A nanobody against a Symbiodiniaceae peptidase A1 domain-containing protein

We started with a 125-residue nanobody seated against a helix and nearby loops of its target, a peptidase A1 domain-containing protein from Symbiodiniaceae. Nothing was measured in a lab: the structures and the outcomes were all computed.

Target sequence: MCCGGALKSLVVDLQVPGREKLRLLQASALPAAGPRIKLVDPRRWGDPVKHYCAVVKMLHVGGQVVLGSQSSRPRKVLVIFDTGTTGASMTPGLYESYWRMAQNAAQTGLAWSQARKVQVAFETTSGSDVCFDMYMGRHPSYGIGLDLVTPINEMAWAGVGPSESIANYKVPGGVQFKPPFEDVMLLGLGFLVGKCIAIDTRMDQLAVIGGV

Starting nanobody: QVQLVETGGGLVQTGGSLRLSCKASGRTSDIFAVGWFRQAPGKERDFVAKIYWFSRYTTYADSVKGRFTISRDNASNMVYLLMNNLKPEDTAVYYCAAGISDGGRGREEEDYDYWGQGTQVTVSS

The two are predicted to dock like this:
Amino acid sequence: MCCGGALKSLVVDLQVPGREKLRLLQASALPAAGPRIKLVDPRRWGDPVKHYCAVVKMLHVGGQVVLGSQSSRPRKVLVIFDTGTTGASMTPGLYESYWRMAQNAAQTGLAWSQARKVQVAFETTSGSDVCFDMYMGRHPSYGIGLDLVTPINEMAWAGVGPSESIANYKVPGGVQFKPPFEDVMLLGLGFLVGKCIAIDTRMDQLAVIGGV
Amino acid sequence: QVQLVETGGGLVQTGGSLRLSCKASGRTSDIFAVGWFRQAPGKERDFVAKIYWFSRYTTYADSVKGRFTISRDNASNMVYLLMNNLKPEDTAVYYCAAGISDGGRGREEEDYDYWGQGTQVTVSS
């Protein structure tokens, strides 16, 4: 049985500014210990492309809870890990919550950069949390701000029409699926810089194997 | 805790324009989104347009895109629906509705917590 060489892991190494690397490794070359996040595959809800997605445990803006222990009802937010996004993109309902919380934080006297700071936590497979903080301000190596937050304004999944949230998603061919998520967030480069992350395709997990 | 009052309805000819107004009062700081719905006789209330309160992000039903514009006045808690190029099928009672806290994320009647009494729009041939 020759299966080991087919089980590859994608490593995205953003630890060295200006020297970003992508590597394919066998899964056995990854650390066995350390924080790992279970990935979900949105193709089960009709996305034509595999994305590396995870369910958000907690979302903070300006130090204030948007999602987590203070929510009056559970919300499910799906993160897509996306180095092609500078900071974050959010479905419109989540984007409204972002602005409300950022402005509330600024009114308490926080500087605007701190008031807009987005922090996302995921539960690891061991039951602890792993956090990703948005890099605030202009990044010296990229020469741009990595803290831009935009709405996902008419992004469609699988060629369907505009969606305010993933719950309005329609699959071509007339079958309507309602995935279990109310919002989607693209978690962009501003959350990933300085880290080395790996996608373990055998275990369907994201591992943080370097950086803070 | 939020009161909504619509004004600006009336009779207009095909191809004409109207601007509807919705004044929000009470605990308006709790508003998450304001939407416009319409109801023709014997039909359910249909979504028309929505504006999110802080971000001012807007969405529209496909049947009104390019003809209708929703907007919000920062100073007066007014939400407007500018309706251009009106057609007889736009004839309905128009309601504004507010979602509170995390309400108004969708396009369904049950997503909204407070409703105005409605204003009639009649588009003649």
């Amino acid at each position: 049985m020759c299966c080991g060489g087919a089980l590859k892991s994608l490593v995205v190494d953003l630890q060295v500014p200006g020297r970003e690397k992508l590597r394919l490794l066998q899964a056995s070359a990854l650390p066995a210990a350390g924080p790992r996040i279970k990935l979900v595959d949105p193709r089960r809800w009709g996305d034509p492309v595999k994305h590396y997605c995870a369910v958000v445990k907690m979302l903070h803006v300006g130090g204030q809870v948007v999602l987590g222990s203070q929510s009056s009802r559970p919300r499910k937010v799906l993160v897509i890990f996306d180095t092609g996004t500078t900071g974050a993109s959010m479905t419109p309902g989540l984007y409204e919550s972002y602005w409300r919380m950022a402005q509330n934080a600024a009114q308490t006297g926080l500087a605007w950069s701190q008031a807009r700071k987005v922090q996302v936590a995921f539960e690891t497979t061991s039951g602890s949390d792993v956090c990703f903080d948005m890099y605030m301000g202009r990044h010296p190596s990229y020469g741009i701000g990595l803290d831009l937050v935009t709405p996902i304004n008419e992004m469609a999944w699988a060629g369907v029409g505009p969606s305010e949230s993933i719950a309005n998603y329609k699959v071509p061919g007339g079958v309507q699926f309602k995935p279990p998520f109310e919002d989607v967030m693209l978690l962009g480069l501003g959350f990933l810089v300085g880290k080395c992350i790996a996608i373990d395709t055998r275990m369907d997990q994201l591992a943080v194997i370097g950086g803070v | 805790q939020v009161q909504l009052v619509e004004t600006g309805g009336g009779l207009v000819q095909t191809g004409g324009s109207l601007r509807l107004s919705c004044k929000a009062s009470g605990r308006t700081s709790d508003i998450f989104a304001v939407g416009w719905f319409r109801q023709a006789p014997g039909k359910e209330r249909d979504f028309v347009a929505k504006i999110y309160w802080f971000s001012r992000y807007t969405t529209y039903a496909d049947s009104v895109k390019g003809r209708f514009t929703i907007s919000r006045d920062n100073a007066s808690n007014m939400v407007y629906l500018l309706m251009n190029n009106l057609k007889p099928e736009d004839t309905a009672v128009y309601y504004c509705a507010a979602g509170i806290s995390d309400g108004g994320r969708g396009r369904e009647e049950e997503d909204y917590d407070y409703w105005g009494q409605g204003t009639q729009v009649t588009v003649s041939s």

Numbering ran sequentially along each chain, without an antibody scheme. The binder's CDR1 and CDR2 lay along the target helix bearing G93, E96, W99 and R100, while CDR3 formed salt bridges with target R73, R75, E164 and D183. Each mutant was built on the best design so far, the baseline, and compared with it.

Mutant 1. We began with F32H in CDR1, where the phenylalanine had rested against target G93 and E96. With this substitution, the complex was predicted to form less readily. The histidine touched target E96 and S97 but not G93, and binder R105 also left G93. New hydrogen bonds appeared elsewhere, but apparently did not make up for the altered fit along the helix.

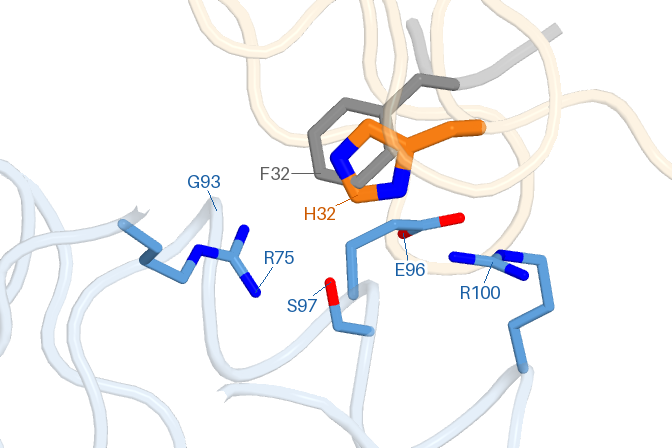
F32H near target G93, E96, S97 and R100, with the old side chain gray, the new one orange and the target's residues blue. These views use one predicted model apiece and draw its polar contacts as dashes; some don't hold up in repeat predictions, and the text doesn't count them.

Mutant 2. Next was S29T, also in CDR1, where the serine's backbone had hydrogen-bonded to target R100. When it came to predicted binding, things stayed about where they were, and we kept the baseline. The threonine only grazed R100, and binder W53 lost its backbone hydrogen bond to target E96. Neither bond seemed essential.

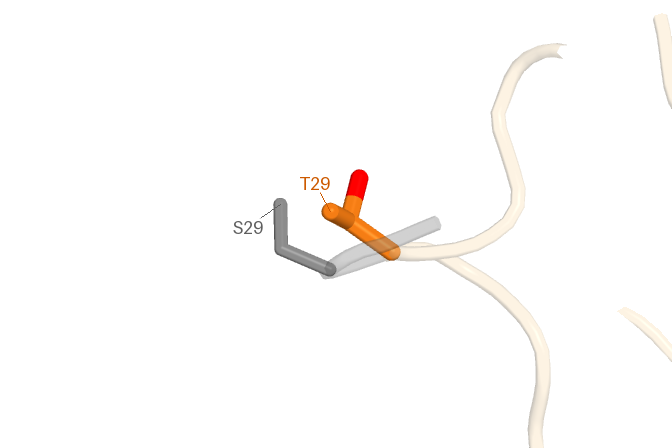
S29T, with no target residue close enough to be drawn.

Mutant 3. F54Y+R56K+Y57K changed three CDR2 residues. F54 had lain against target E96 and R100, R56 had brushed E96, and Y57 had covered P92, P151 and N153. The computed call was much weaker binding. Y54 and K56 kept their predecessors' contacts, but K57 held only P151, and binder S55 came off target W99. A flexible lysine probably covered the prolines less well than a ring, though the substitutions were not tested separately.

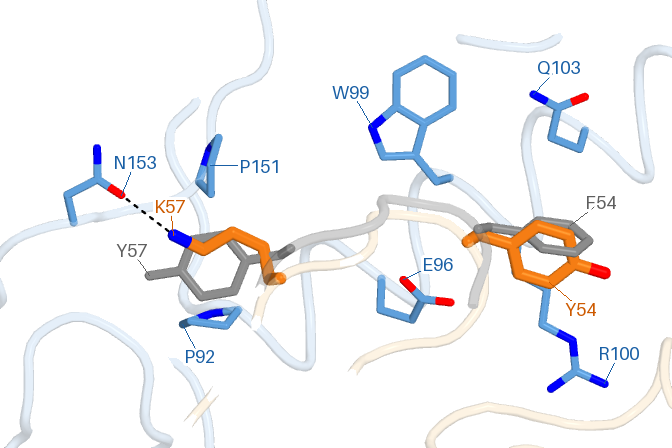
Y57K and F54Y among target P92, E96, W99, R100, P151 and N153.

Mutant 4. K50E+W53H+R105F spanned CDR2 and CDR3. K50 had formed a salt bridge with target E164, and W53 a backbone hydrogen bond with E96. R105 had paired with target D183, touching G93 and lying near the like-charged R75. With these substitutions, predicted binding weakened sharply. The model could not place the binder reliably, leaving no contacts to read. Removing two positive charges and adding a negative one near acidic residues was a plausible cause.

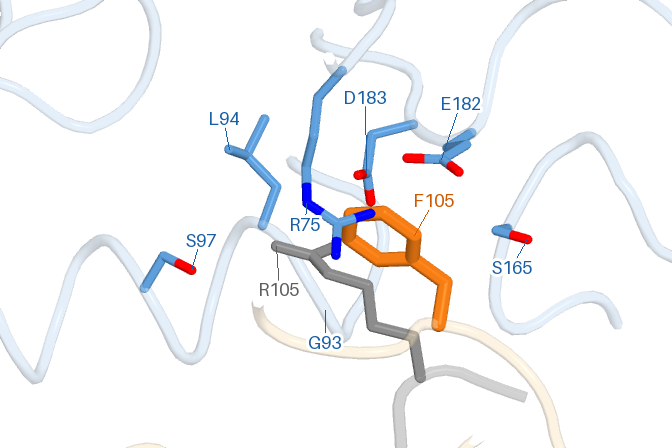
R105F, laid onto the earlier design's pose, near target R75, G93, E182 and D183.

Mutant 5. Y52F+F54K+Y57R altered three CDR2 rings. Y52 had sat on target P92, G93 and E96, F54 on E96 and R100, and Y57 on P92, P151 and N153. Predicted binding strength was far below the baseline's. Again, no dependable pose emerged. Trading two rings for flexible, charged chains may have removed too much packing surface, but no single substitution could be blamed.

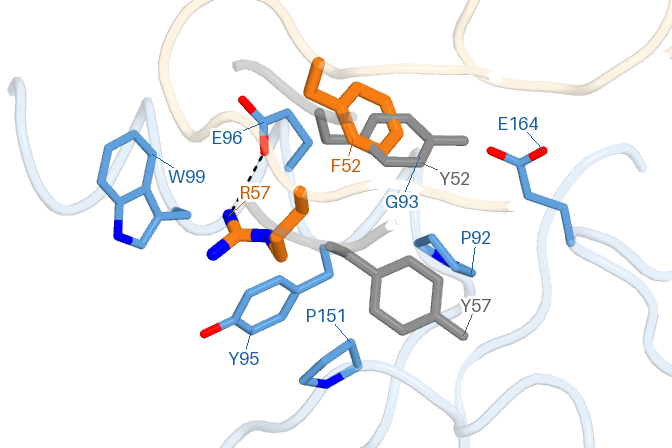
Y52F and Y57R near target P92, G93, E96 and P151.

Mutant 6. In S29G+F32Y+D102G, the first two positions had held the backbone bond to target R100 and the packing on G93 and E96. D102, in CDR3, had formed salt bridges with target R73 and R75. Predicted affinity went down steeply. G29 kept its bond, Y32 hydrogen-bonded to the G93 backbone, and G102 offered only a backbone bond to R75. The lost salt bridges, the added hydroxyl or the looseness of two glycines could each have contributed.

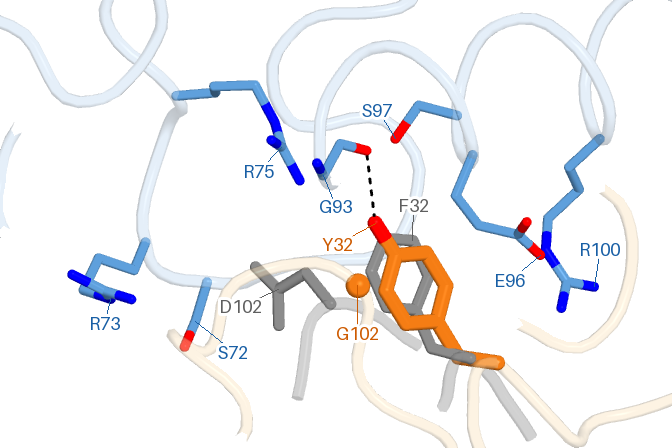
F32Y and D102G near target R73, R75, G93, E96 and R100.

Mutant 7. F54W enlarged the CDR2 ring that lay against target E96 and R100. The complex was predicted to form more readily, and this mutant became the baseline. The tryptophan kept those contacts and the backbone hydrogen bond to E96, and it also reached target W99 and Q103. Its broader face probably covered more of the helix, outweighing a lost bond between binder I31 and target R100.

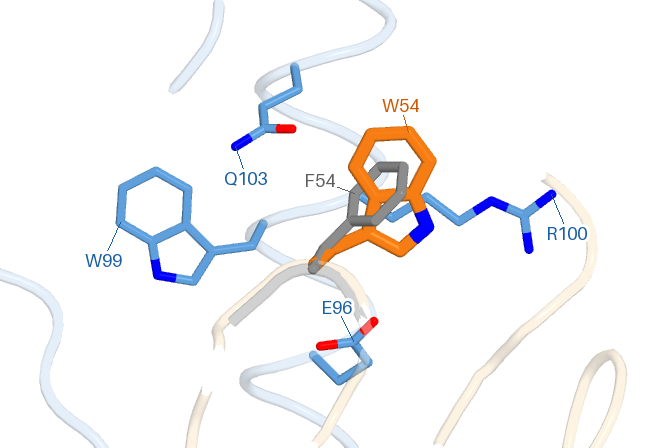
F54W beside target E96, W99, R100 and Q103.

Mutant 8. T59K changed a CDR2 threonine that, in the new baseline, only skimmed target E154. As for predicted binding, it stayed roughly where it was, and the substitution was not kept. The lysine leaned on target E164 without forming a salt bridge, which suggested that a positive charge gained little merely by being near an acid.

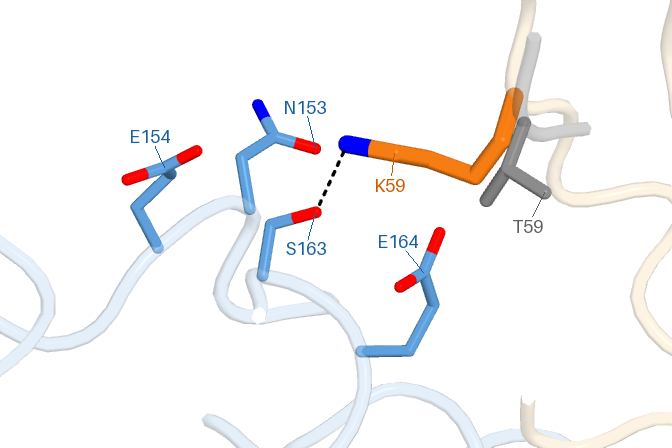
T59K near target N153, E154, S163 and E164.

Mutant 9. K50L+Y52F+S55L stayed within CDR2. K50 had been in light contact with target E154, while Y52 had hydrogen-bonded to it and rested on P92 and E96. S55 had nestled against target Y95 and W99, bonding to E96 through both backbone and side chain. The predicted verdict was greatly weakened binding. No trustworthy pose was found. Leucine at 55 could not supply serine's side-chain bond and may have been too bulky, although the other substitutions might have shared the blame.

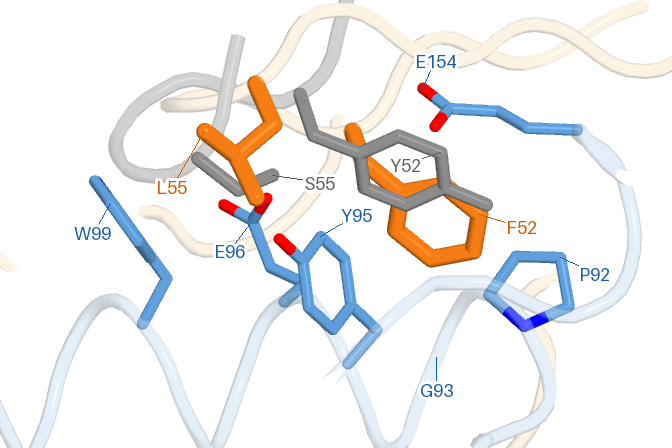
S55L and Y52F near target P92, Y95, E96, W99 and E154.

Mutant 10. W53F shrank a CDR2 residue whose backbone had hydrogen-bonded to target E96. With this substitution, predicted binding weakened. The phenylalanine scarcely reached E96, but mutant 2 had lost the same bond without penalty, so the contacts did not explain the result. The tryptophan may have helped shape the loop.

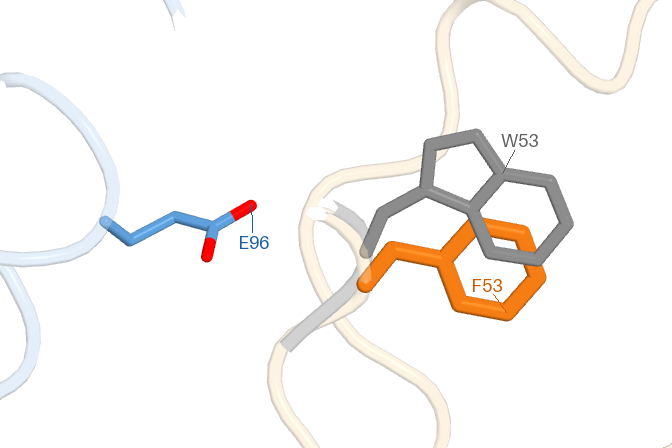
W53F beside target E96.

Mutant 11. In F32R+Y52F+T59V, F32 had covered target G93 and E96, Y52 had touched P92 and E96 and bonded to E154, and T59 had grazed E154. Predicted binding strength seemed level with the baseline, which we retained. R32 lay against target R100 despite their like charges, F52 packed against P92, G93 and E96, and V59 met E164. The hydroxyl at 52 appeared dispensable here, though gains and losses might have cancelled.

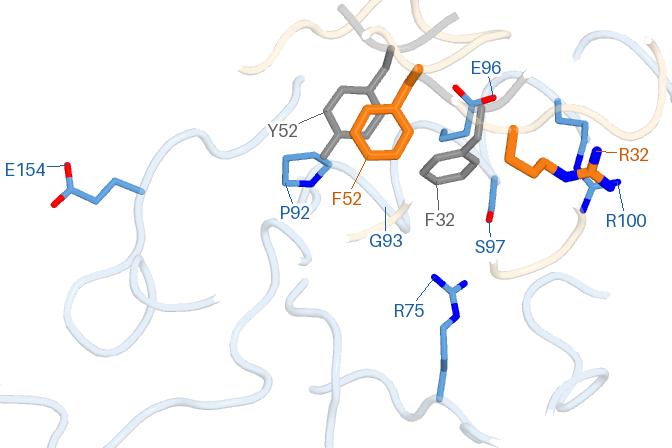
Y52F and F32R near target P92, G93, E96, R100 and E154.

Mutant 12. R105N replaced the CDR3 arginine that had paired with target D183 while sitting close to R75. Predicted affinity went down. The asparagine made no lasting contact with the target. Relief from repulsion by R75 apparently did not repay the loss of a long, positive side chain near the target's acids.

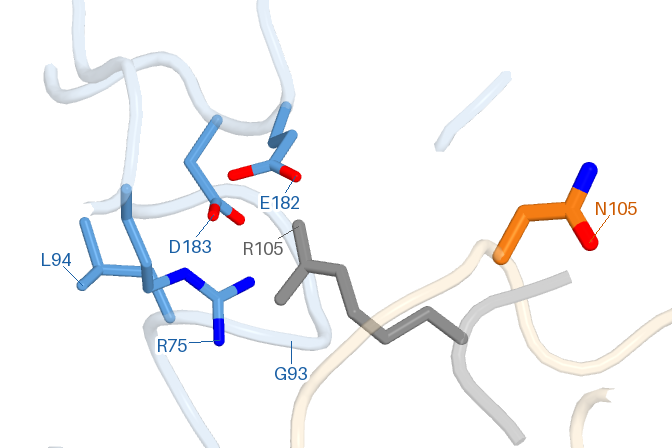
R105N near target R75, G93, E182 and D183.

Mutant 13. I100G+D102S+R105G trimmed three CDR3 side chains. Binder I100 had made no stable contact, D102 had paired with target R73 and R75 while near the like-charged E182, and R105 had paired with D183. The complex was predicted to form far less readily. Neither glycine held the target, and S102 only brushed R73. Losing those salt bridges and loosening the loop probably both hurt.

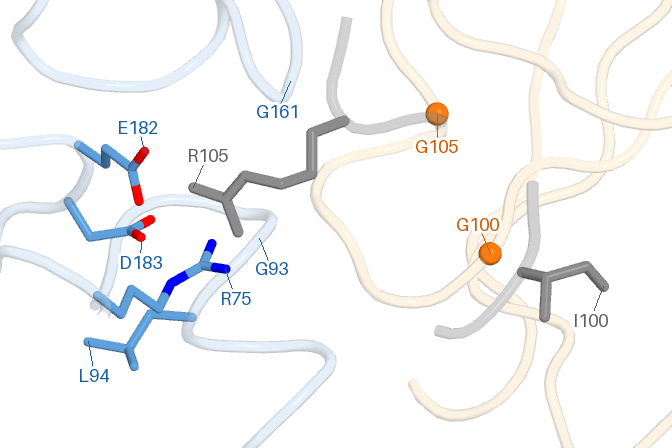
R105G and I100G near target R75, G93, E182 and D183.

Mutant 14. F32R+G103R+R105K involved CDR1 and CDR3. F32 had rested on target G93 and E96, G103 had made no lasting contact, and R105 had paired with D183 near R75. Predicted binding got better, and all three substitutions entered the baseline. The pose shifted. R32 lay against target R100, and K105 only grazed E154. R103 formed a salt bridge with target E182, hydrogen-bonded to the R73 backbone and packed against R75, despite the positive charges there. Binder D102 gained contacts with target G93, E96 and S97. CDR3 seemed to have found a fuller grip, though this mutant alone could not apportion the credit.

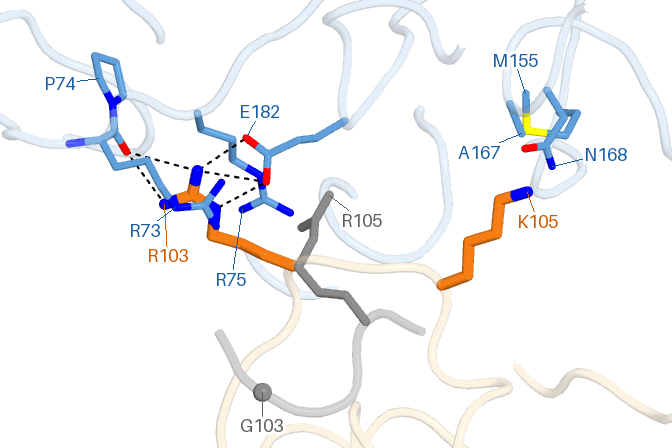
R105K and G103R near target R73, P74, R75 and E182.

Mutant 15. R32Y replaced the CDR1 arginine that lay against target R100. The computed call was much weaker binding. The tyrosine packed against target G93 and E96 and hydrogen-bonded to the G93 backbone, as in mutant 6. The pose shifted, and binder D102 lost its new contacts with G93, E96 and S97. The ring probably competed with D102 for that patch of helix, which arginine had left open.

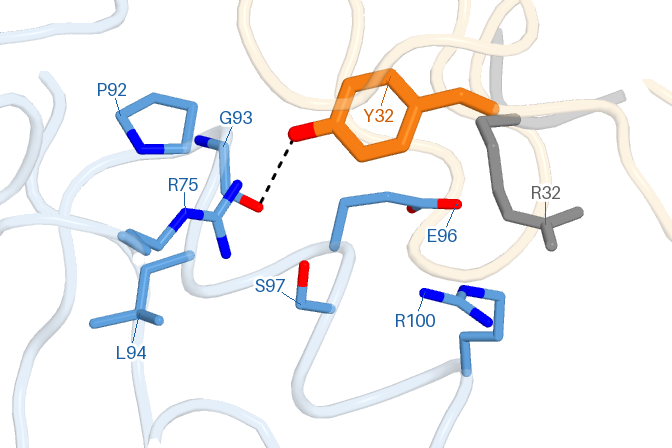
R32Y near target G93, E96, S97 and R100.

Mutant 16. R103Q changed the CDR3 arginine that had paired with target E182 and contacted R73 and R75. With this substitution, predicted binding weakened. The glutamine hydrogen-bonded to R73 but had no charge to offer E182. The pose moved, and although binder T59 and R107 picked up target E164, D102 lost its salt bridge to R75 and its packing on G93 and E96. The arginine had probably anchored the loop for its neighbor.

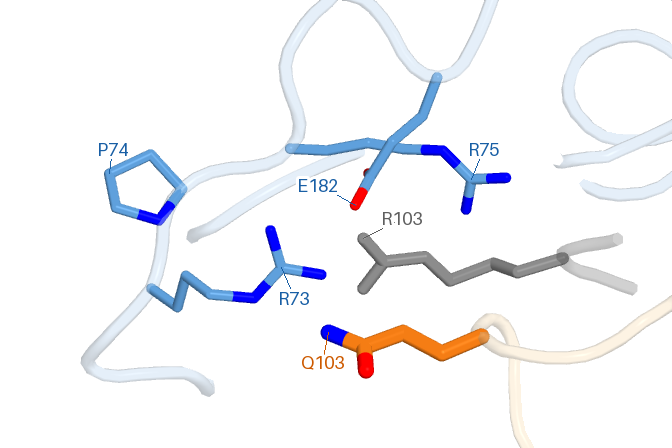
R103Q among target R73, P74, R75 and E182.

Mutant 17. S55T+D102Y+R103N spanned CDR2 and CDR3. S55 had bonded to target E96 beside Y95 and W99. D102 had paired with target R75 and R100 and contacted G93, E96 and S97, while R103 had held E182, R73 and R75. Predicted binding strength was far lower than the baseline's. The model found no reliable placement. Removing both CDR3 charges was a likely cause, though the added bulk at 55 and 102 may also have mattered.

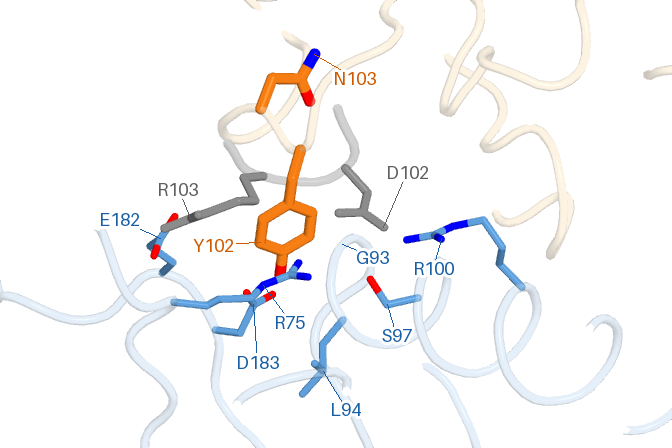
D102Y and R103N, laid onto the earlier design's pose, near target R75, S97, R100 and E182.

The best design overall was mutant 14, carrying F32R+F54W+G103R+R105K. It was predicted to bind better than the start, with moderate confidence in the modelled interface.

Final nanobody: QVQLVETGGGLVQTGGSLRLSCKASGRTSDIRAVGWFRQAPGKERDFVAKIYWWSRYTTYADSVKGRFTISRDNASNMVYLLMNNLKPEDTAVYYCAAGISDRGKGREEEDYDYWGQGTQVTVSS

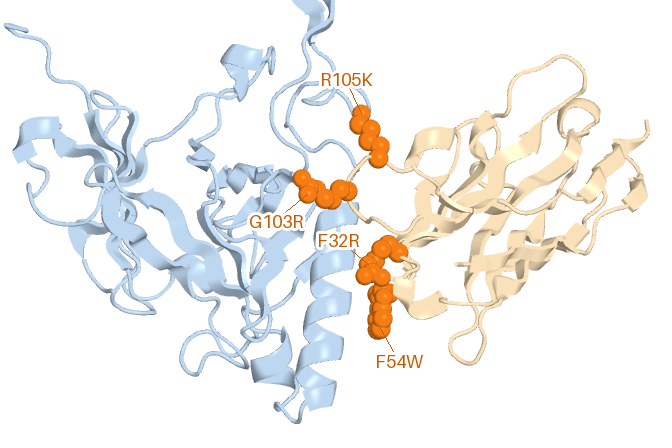
The whole final complex, with the target pale blue, the binder pale orange and the side chains that differ from the start as orange spheres.

So what did this target want from a binder? Along its helix, the predictions favored an aromatic CDR2: tryptophan at 54 across target E96, R100 and Q103, tryptophan over phenylalanine at 53, and rings at 52 and 57 against P92. Between them, a small serine at 55 hydrogen-bonded to target E96, while binder K50 paired with E154. The support for 50, 52, 55 and 57 came only from contacts and combined substitutions.

In CDR3, the predictions favored aspartate at 102, pairing with target R75 and R100, beside arginine at 103, reaching target E182. In that arrangement, arginine at binder position 32 suited far better than tyrosine, apparently by leaving room for D102. Both baseline residues at 105 were positive, while the substitutions at 29 and 59 made little difference. The predictions argued against stripping CDR3 of its charges, swapping CDR2 rings for flexible charged chains, and crowding the helix where D102 sat.